Reshaping a nanobody against a bacterial glyoxalase

The starting design was a 125-residue nanobody that gripped a bacterial glyoxalase with its CDR2 and CDR3 loops. All structures here were computed, and every shift in binding is a prediction, not a measurement.

The target: MRIGFVRVFVSDFKKSIEFYTRTLGMELDYTDGCYWAQFKSGDDVSLAIESCEPARMEEGSKLVGRFVGVTLLVEDISKTYTQLCDKQVEFTGPPEKQSWGGTLAHFKDPSGNVLTIMESKS

The starting nanobody: EVQLVESGGGLVEAGGSLRLSCVASGLDLSNYGLAWFRQVPGQEREFVSHIGAKIGRTYYADSVKGRFTISRDNAKNAMYLQMNELKPDDTAVYYCAAYDITKPYTGDEDDYDFWGQGTQVTVSS

Computed backbone of the complex, before any changes:
């Protein structure tokens, strides 16, 4: 048994696929209709976005717009934050160093889901 | 040369059934998402159904949900649409379409790389 996917539920698939590919710069692995897009992460756990439009909006609506617990690692959080702000990405605040030593910031996707970037210098 | 060829259309009485087939040549459908669209002359194309390539989830327009069933057979390089409880409003030219799953997909008609020539379905009242 291994973790295969982390699923982020979205309300507007068209806006979402543009956001995750063009705005966030994630590389598309594949799409499966206007309902599923999976992004490359090598041999690691895959991030996917899922929409129930038009057939399943009601079931997915309670899972949309939540804190999803996904953390994206970046080499330079200040630079990434500035670049994403220039692209009109909504952050809940600027990058802040945590008491445990990590530096992170939270942002919203087009569906109101909250994701996290965290600095991971090599 | 890539070709998608629909078959199985025809004239049927209301309440009847038809099964459409779409067979590909020059293309391995296993790497393509597949859909059926339909068009009445003078109207925009209407989405009917979609089946994914990897996960294989199926999706239907509300107007056909519960009556139509999409399926695929990658070994035969084919897709099917079983149409039950046909209504006069289902009268249209039916097209199969394929899109490359490695490209960004937004659900627009323009995202589909290949289209068939269409097959006529006529439902008499």
């Amino acid at each position: 048994m291994r973790i295969g996917f982390v699923r982020v539920f979205v309300s507007d698939f068209k806006k979402s696929i543009e956001f995750y590919t063009r705005t966030l710069g994630m590389e598309l692995d594949y799409t499966d209709g206007c309902y599923w897009a999976q992004f490359k992460s090598g041999d690691d756990v895959s991030l996917a976005i899922e929409s129930c439009e038009p057939a399943r909006m009601e079931e997915g609506s309670k899972l949309v717009g939540r804190f999803v617990g996904v953390t994206l690692l970046v080499e330079d959080i200040s630079k990434t934050y500035t670049q994403l702000c220039d692209k009109q990405v909504e952050f809940t605040g600027p990058p802040e160093k945590q008491s445990w030593g990590g530096t992170l910031a939270h942002f919203k996707d087009p569906s109101g889901n909250v994701l996290t970037i965290m600095e991971s210098k090599s | 040369e890539v070709q998608l060829v629909e078959s199985g259309g025809g004239l049927v009485e209301a309440g009847g059934s038809l099964r459409l087939s779409c067979v590909a040549s020059g293309l391995d459908l296993s790497n393509y998402g597949l859909a059926w669209f339909r068009q009445v002359p003078g109207q925009e194309r209407e989405f009917v159904s979609h089946i994914g390539a990897k996960i294989g989830r199926t999706y239907y327009a509300d107007s056909v949900k519960g009556r139509f069933t999409i399926s695929r057979d990658n070994a035969k390089n084919a897709m099917y649409l079983q149409m039950n409880e046909l209504k006069p409003d289902d009268t249209a030219v039916y097209y199969c379409a394929a899109y490359d799953i490695t490209k960004p997909y937004t659900g627009d008609e323009d995202d589909y790389d290949f289209w068939g020539q269409g097959t006529q379905v006529t439902v008499s009242s």

Numbering runs sequentially along each chain, without an antibody scheme. The nanobody straddled the target's Y30 to W36, where two strands meet at a turn. In CDR2, the backbones of A53, I55 and G56 hydrogen-bonded to target D32, and R57 formed a salt bridge with target E50. CDR3 lay along target Y30 to C34 and reached K14 on a target helix.

The first design made H50→Q and Y59→F in CDR2, and the pair was predicted to be tolerated. Glutamine kept the histidine's contact with target G33 and added a hydrogen bond to the target's C34 backbone. Phenylalanine still lay against target Y35, suggesting that the tyrosine's hydroxyl mattered little here. With no clear gain, the starting design stayed.

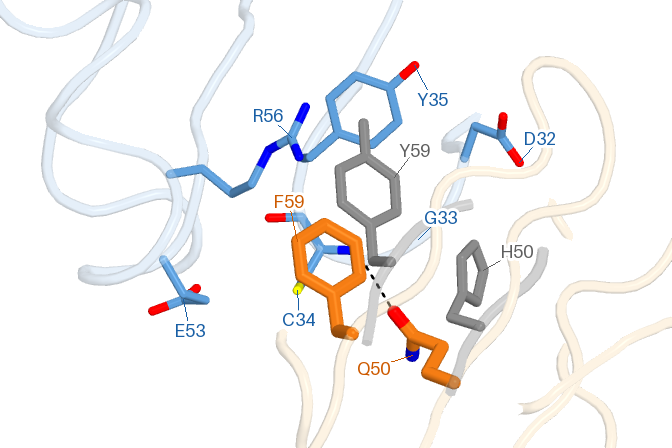
H50→Q and Y59→F near target G33, C34 and Y35, with old side chains gray, new ones orange and target residues blue. The close-ups each come from a single predicted structure, whose polar contacts are dashed; the text goes by what most predictions agree on, which may be fewer bonds.

With I101→V, T102→I and D108→S in CDR3, the next design ranked lower than the start. I101 had rested on target Y30 and paired its backbone with target T31, T102 had been peripheral, and D108 had formed a salt bridge with target K14. The variant could not be placed reliably. A shorter side chain at 101 or the missing charge could have been responsible.

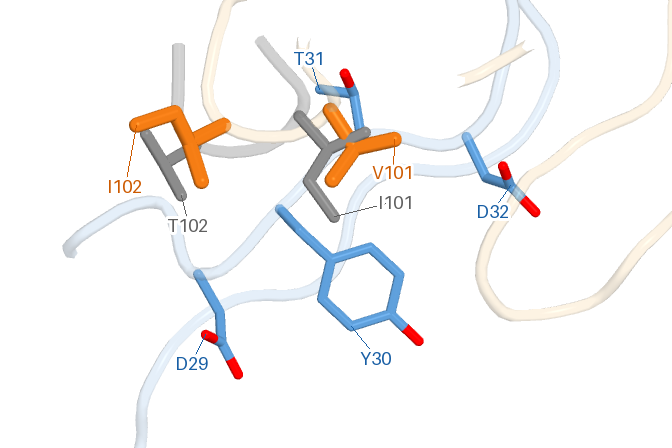
I101→V and T102→I beside target D29, Y30, T31 and D32.

Combining Y59→F in CDR2 with Y99→M in CDR3 was predicted to be damaging, and no dependable pose emerged. Since F59 had been tolerated earlier, suspicion fell on methionine, which lacks both the ring and the hydroxyl of Y99. That tyrosine had pressed against target G33 and hydrogen-bonded to its backbone.

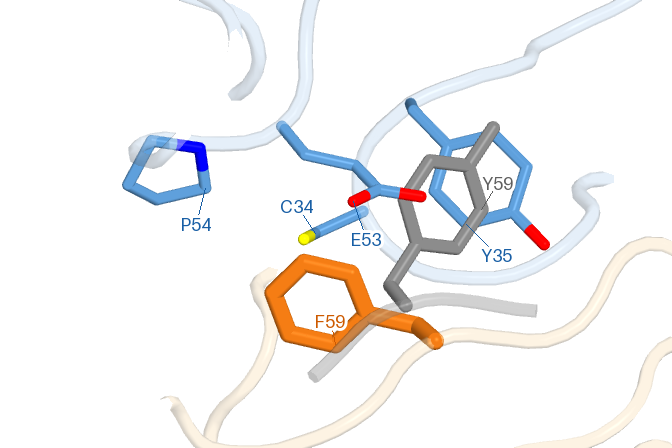
Y59→F near target C34, Y35, E53 and P54.

A design carrying Y59→H in CDR2 and T106→G in CDR3 ranked level with the start and was not kept. Histidine preserved a flat ring against target Y35. Glycine gave up most of the threonine's contact with target K14, while the binder's H50 gained one with target D32. The threonine appeared dispensable.

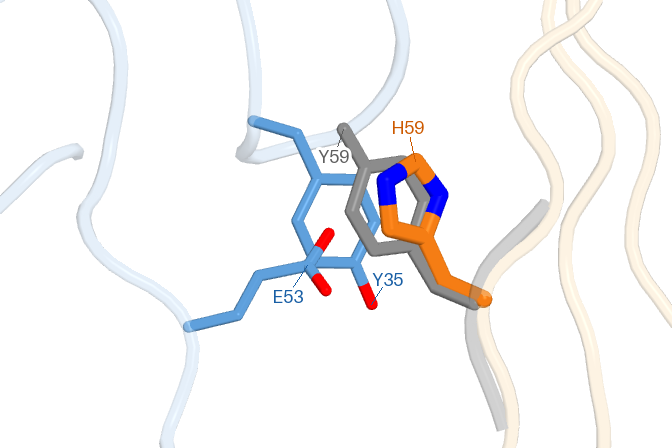
Y59→H beside target Y35 and E53.

I55→T in CDR2 and T106→Y in CDR3 were together predicted to be tolerated. Threonine traded the isoleucine's packing on target W36 for an added hydrogen bond to target D32. Tyrosine spread across the target helix, touching K14, I17 and E18. The gains may simply have offset the lost nonpolar contact, and the start remained the best design so far.

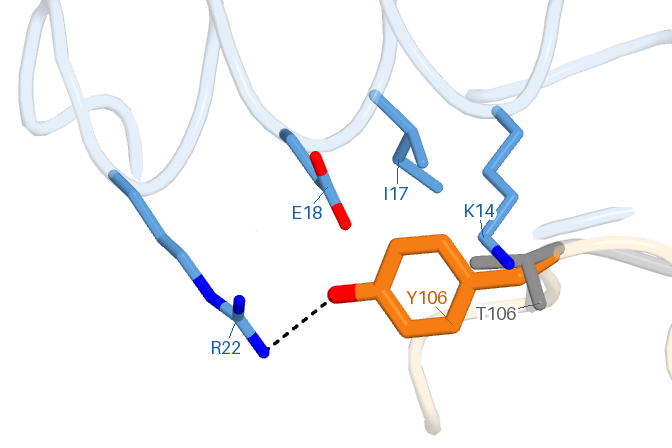
T106→Y with target K14, I17, E18 and R22.

The design with G56→T in CDR2 and Y105→L in CDR3 underperformed in silico. G56 had offered its backbone to target D32, and Y105 had covered target T31, G33 and C34. The new geometry was uncertain. Glycine allows backbone angles that threonine resists, so the CDR2 turn may have been strained, though the lost ring could also have counted.

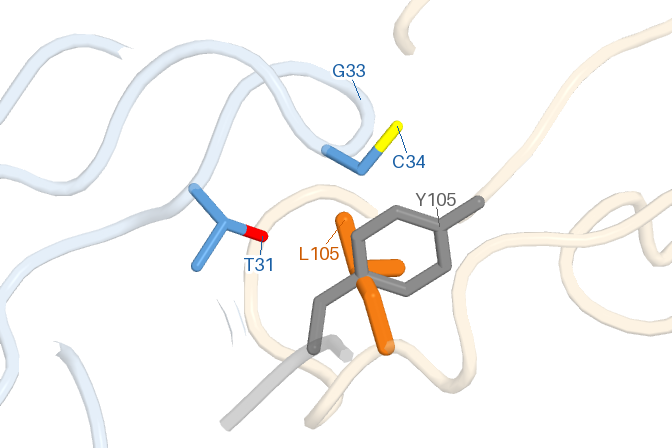
Y105→L next to target T31, G33 and C34.

R57→S in CDR2, with Y99→W and P104→A in CDR3, was predicted to bind better and became the best design so far. The nanobody shifted on the target. Tryptophan spanned target T31, D32 and G33, hydrogen-bonding to the backbone of T31 instead of G33. Serine replaced the salt bridge to target E50 with a hydrogen bond, and alanine lost the proline's contact with target L28.

In this pose, framework F47 reached target Y35, H50 hydrogen-bonded to target D32, and I55 met target F5. Y105 left target G33 and C34, and T106 left target K14. The broad indole plausibly suited the exposed turn, but no single change could be credited.

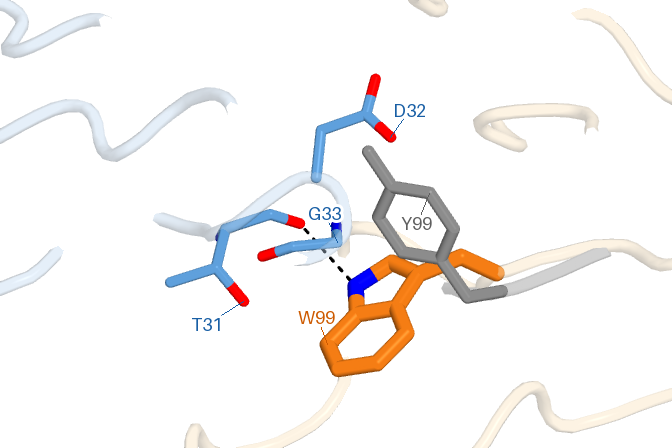
Y99→W at target T31, D32 and G33, with the earlier binder laid onto the new pose.

Next, W99→R and I101→M in CDR3 ranked far lower than this new best, with no trustworthy placement. W99 and I101 had together covered the target from Y30 to G33. Replacing a rigid ring and a compact branched group with flexible chains, one charged, probably spoiled that fit.

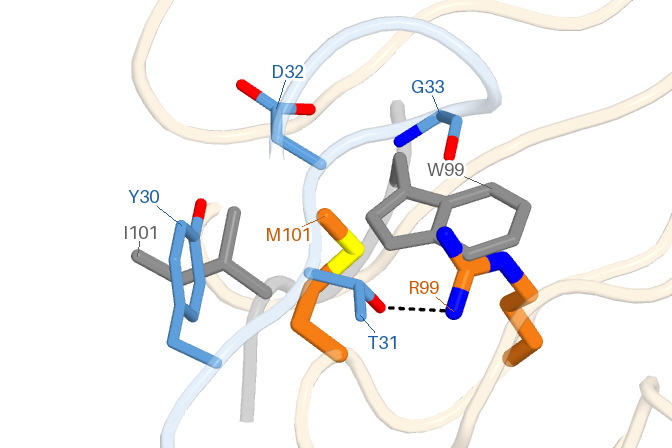
W99→R and I101→M along target Y30, T31, D32 and G33.

Three CDR2 changes, H50→I, T58→D and Y59→L, were predicted to be severely damaging. H50 and Y59 had both leaned on target Y35, hydrogen-bonding to target D32 and E50 respectively, while T58 had only grazed target R56. No convincing complex formed. Aliphatic side chains could supply neither the rings nor those bonds, and the aspartate added negative charge near an acidic surface.

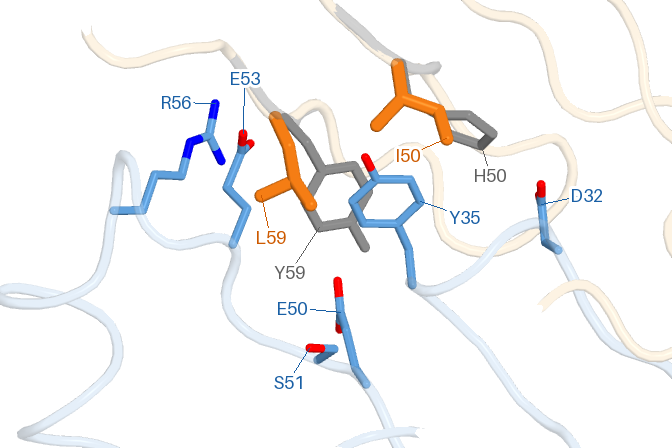
H50→I and Y59→L, laid onto the earlier pose, near target D32, Y35 and E50.

The design with G52→K in CDR2 and G107→R in CDR3 was predicted to bind far worse and could not be positioned with confidence. The glycines had sat just within reach of target D32 and K14, respectively. Arginine may have been repelled by K14, or lysine may have disturbed the hydrogen bonds around D32.

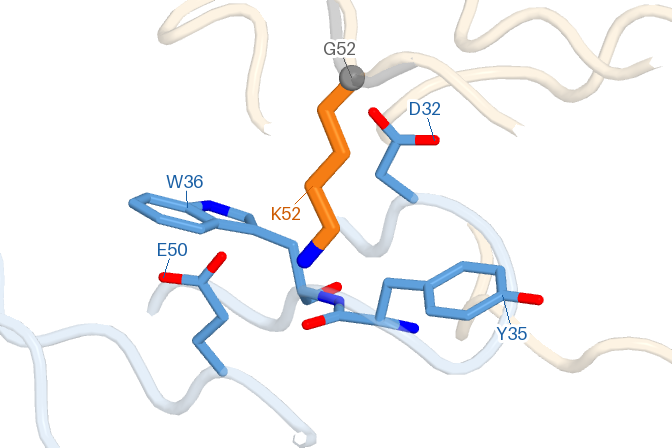
G52→K, laid onto the earlier pose, among target D32, Y35, W36 and E50.

Y59→W in CDR2 and E109→Y in CDR3 together outperformed the best design so far in silico, and both were carried forward. Tryptophan retained the packing on target Y35 and E50, exchanging a hydrogen bond to E50 for one to the target's S51 backbone. E109 had touched only target C34, whereas tyrosine also reached target F13 and K14.

Nearby, F47 met target P54, and Y60 paired its backbone with target A55 and touched target M57. I101 lost target T31, and Y105 lost target F13. Wider aromatic coverage at the edges of the site was a plausible source of the gain.

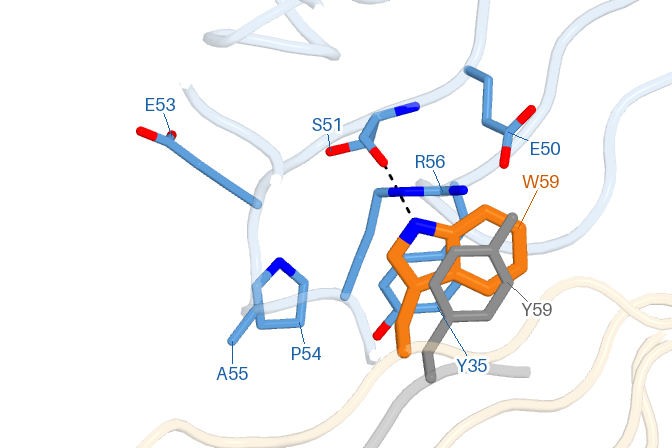
Y59→W beside target Y35, E50, S51 and P54.

In CDR2, G52→L and S57→L were predicted to be advantageous, giving a new best design. Where glycine had scarcely reached the target, L52 packed against its D32 and W36. L57 gave up the serine's hydrogen bond to target E50 and also settled on target W36. Burying that indole apparently outweighed the loss of outlying contacts with target R7, A55 and M57. Position 52 evidently had room for a side chain, so bulk alone was unlikely to explain the earlier lysine design.

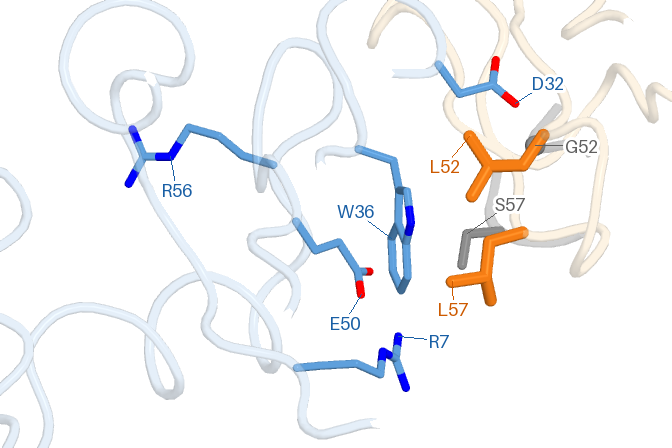
G52→L and S57→L around target D32, W36 and E50.

I51→L in CDR2 with Y105→D in CDR3 ranked lower. Residue 51 remained marginal to the interface. Y105 by now rested on target I17, L28 and T31, a largely nonpolar patch, and aspartate made no lasting contact. Leaving that patch bare probably cost more than W99 and I101 regained at target T31.

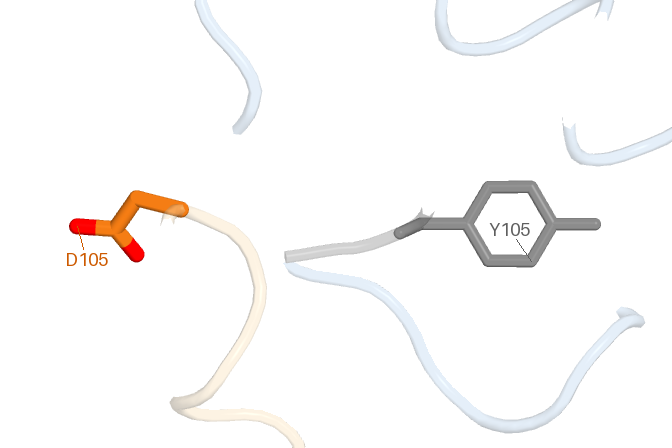
Y105→D, with the earlier binder laid onto the new pose and no target residue close enough to draw.

The CDR3 pair I101→V and Y105→R underperformed badly in silico, leaving no reliable pose. Valine shortened the side chain lying on target Y30 and D32, and arginine put charge where tyrosine had covered target I17 and L28. Both designs containing V101 had fared poorly, but neither tested it alone.

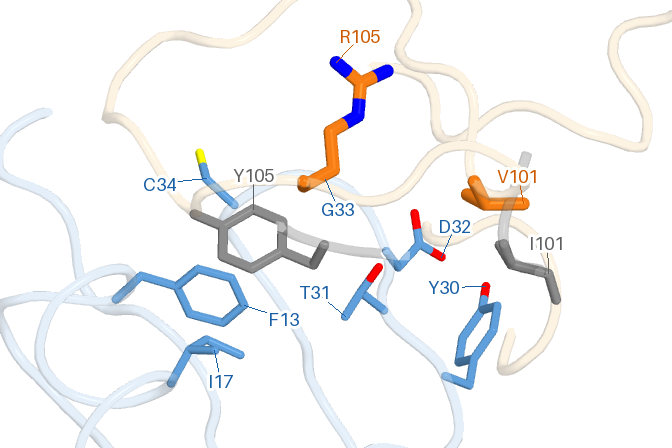
I101→V and Y105→R near target I17, Y30, T31 and D32.

Y105→K and D108→P, also in CDR3, were predicted to be tolerated, though not kept. K105 lost the tyrosine's packing but made a backbone hydrogen bond to target T31, which W99 now touched too, while L57 slipped off target W36. Residue 108 had no steady contact before or after. The contacts did not fully explain the even result, but a ring at 105 was evidently not indispensable.

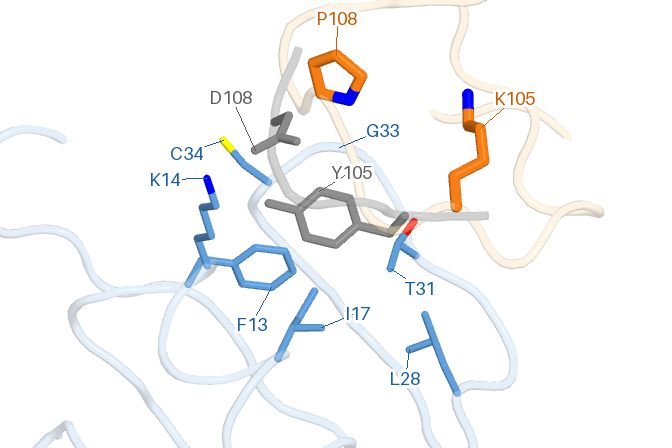
Y105→K and D108→P near target K14, I17, L28 and T31.

With A53→H and K54→M in CDR2, the design ranked far lower and had no credible placement. A53 had hydrogen-bonded through its backbone to target D32, and K54 had lain against target Y30. A bulky histidine may have pushed the backbone away from D32, although the loss of lysine could not be excluded.

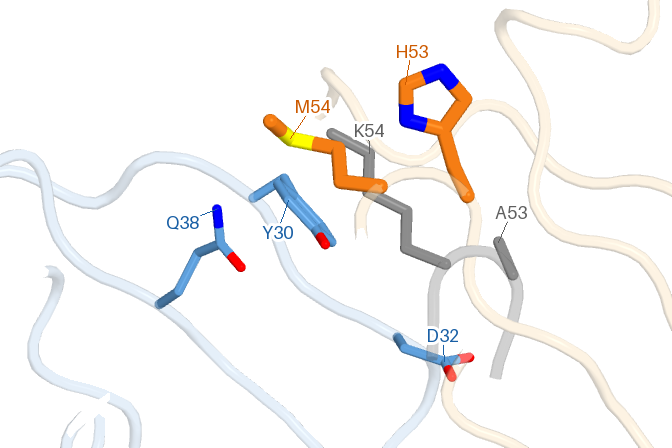
A53→H and K54→M beside target Y30, D32 and Q38.

L57→M in CDR2, with Y105→M and G107→E in CDR3, was predicted to bind much worse. The pose shifted, and the binder's M57 met target R7 instead of W36. M105 kept only target L28, and E107 hardly reached target K14. W59 lost its hydrogen bond to target S51, and the binder's D62 came close to target E58. Weaker packing and that pairing of like charges probably both contributed.

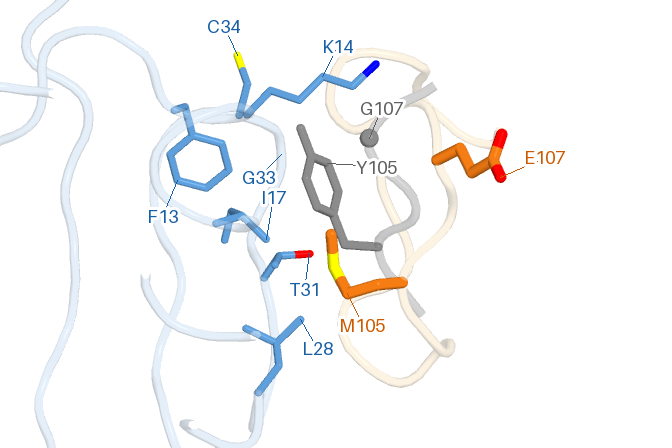
Y105→M and G107→E near target K14, I17, L28 and T31.

A53→S in CDR2, with W99→E and Y105→A in CDR3, was predicted to be damaging. Serine preserved the backbone bond to target D32. Glutamate hydrogen-bonded to the target's G33 backbone but lost the indole's packing, and alanine merely brushed target T31. The loss of both rings was the likeliest cause.

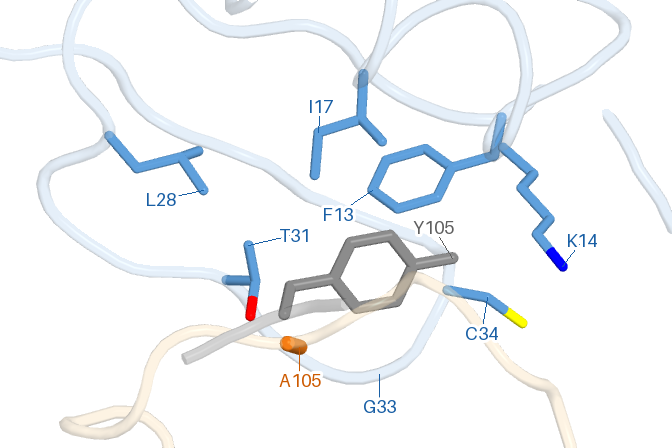
Y105→A near target I17, L28 and T31.

The best design overall carried G52→L, R57→L, Y59→W, Y99→W, P104→A and E109→Y. It ranked far higher than the start, and its modelled interface was moderately confident. The contacts first seen for Y109 were not among its main ones.

The final nanobody: EVQLVESGGGLVEAGGSLRLSCVASGLDLSNYGLAWFRQVPGQEREFVSHILAKIGLTWYADSVKGRFTISRDNAKNAMYLQMNELKPDDTAVYYCAAWDITKAYTGDYDDYDFWGQGTQVTVSS

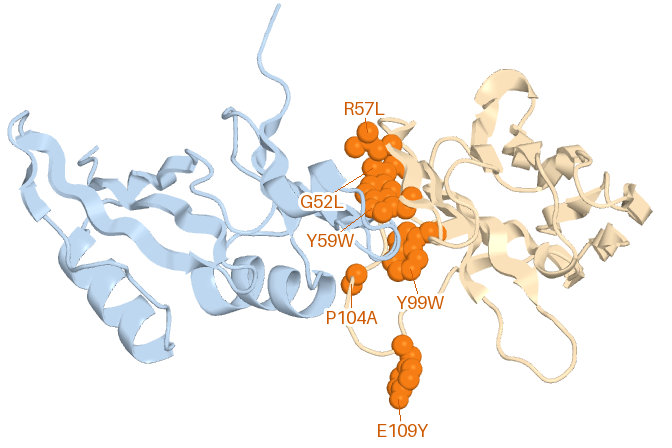
The final complex, with the target pale blue, the binder pale orange and side chains that differ from the start as orange spheres.

The predictions favor a binder that holds target D32 with hydrogen bonds and surrounds it with nonpolar packing. In CDR2, that means a hydrogen-bonding side chain at 50, a small residue at 53 with its backbone on D32, and L52, I55 and L57 around target W36. They favor tryptophan at 59, joining F47 against target Y35 and P54, and tryptophan at 99 across target T31 to G33. I101 and K54 cover target Y30, while tyrosine at 105 suits target I17 and L28, although a design with lysine there held level.

The original salt bridges appeared expendable. The predictions argue against flexible or charged replacements at 99, aliphatic residues at both 50 and 59, bulk at 53, and small or acidic residues at 105. Because changes always came in groups, these preferences remain inferences about each position.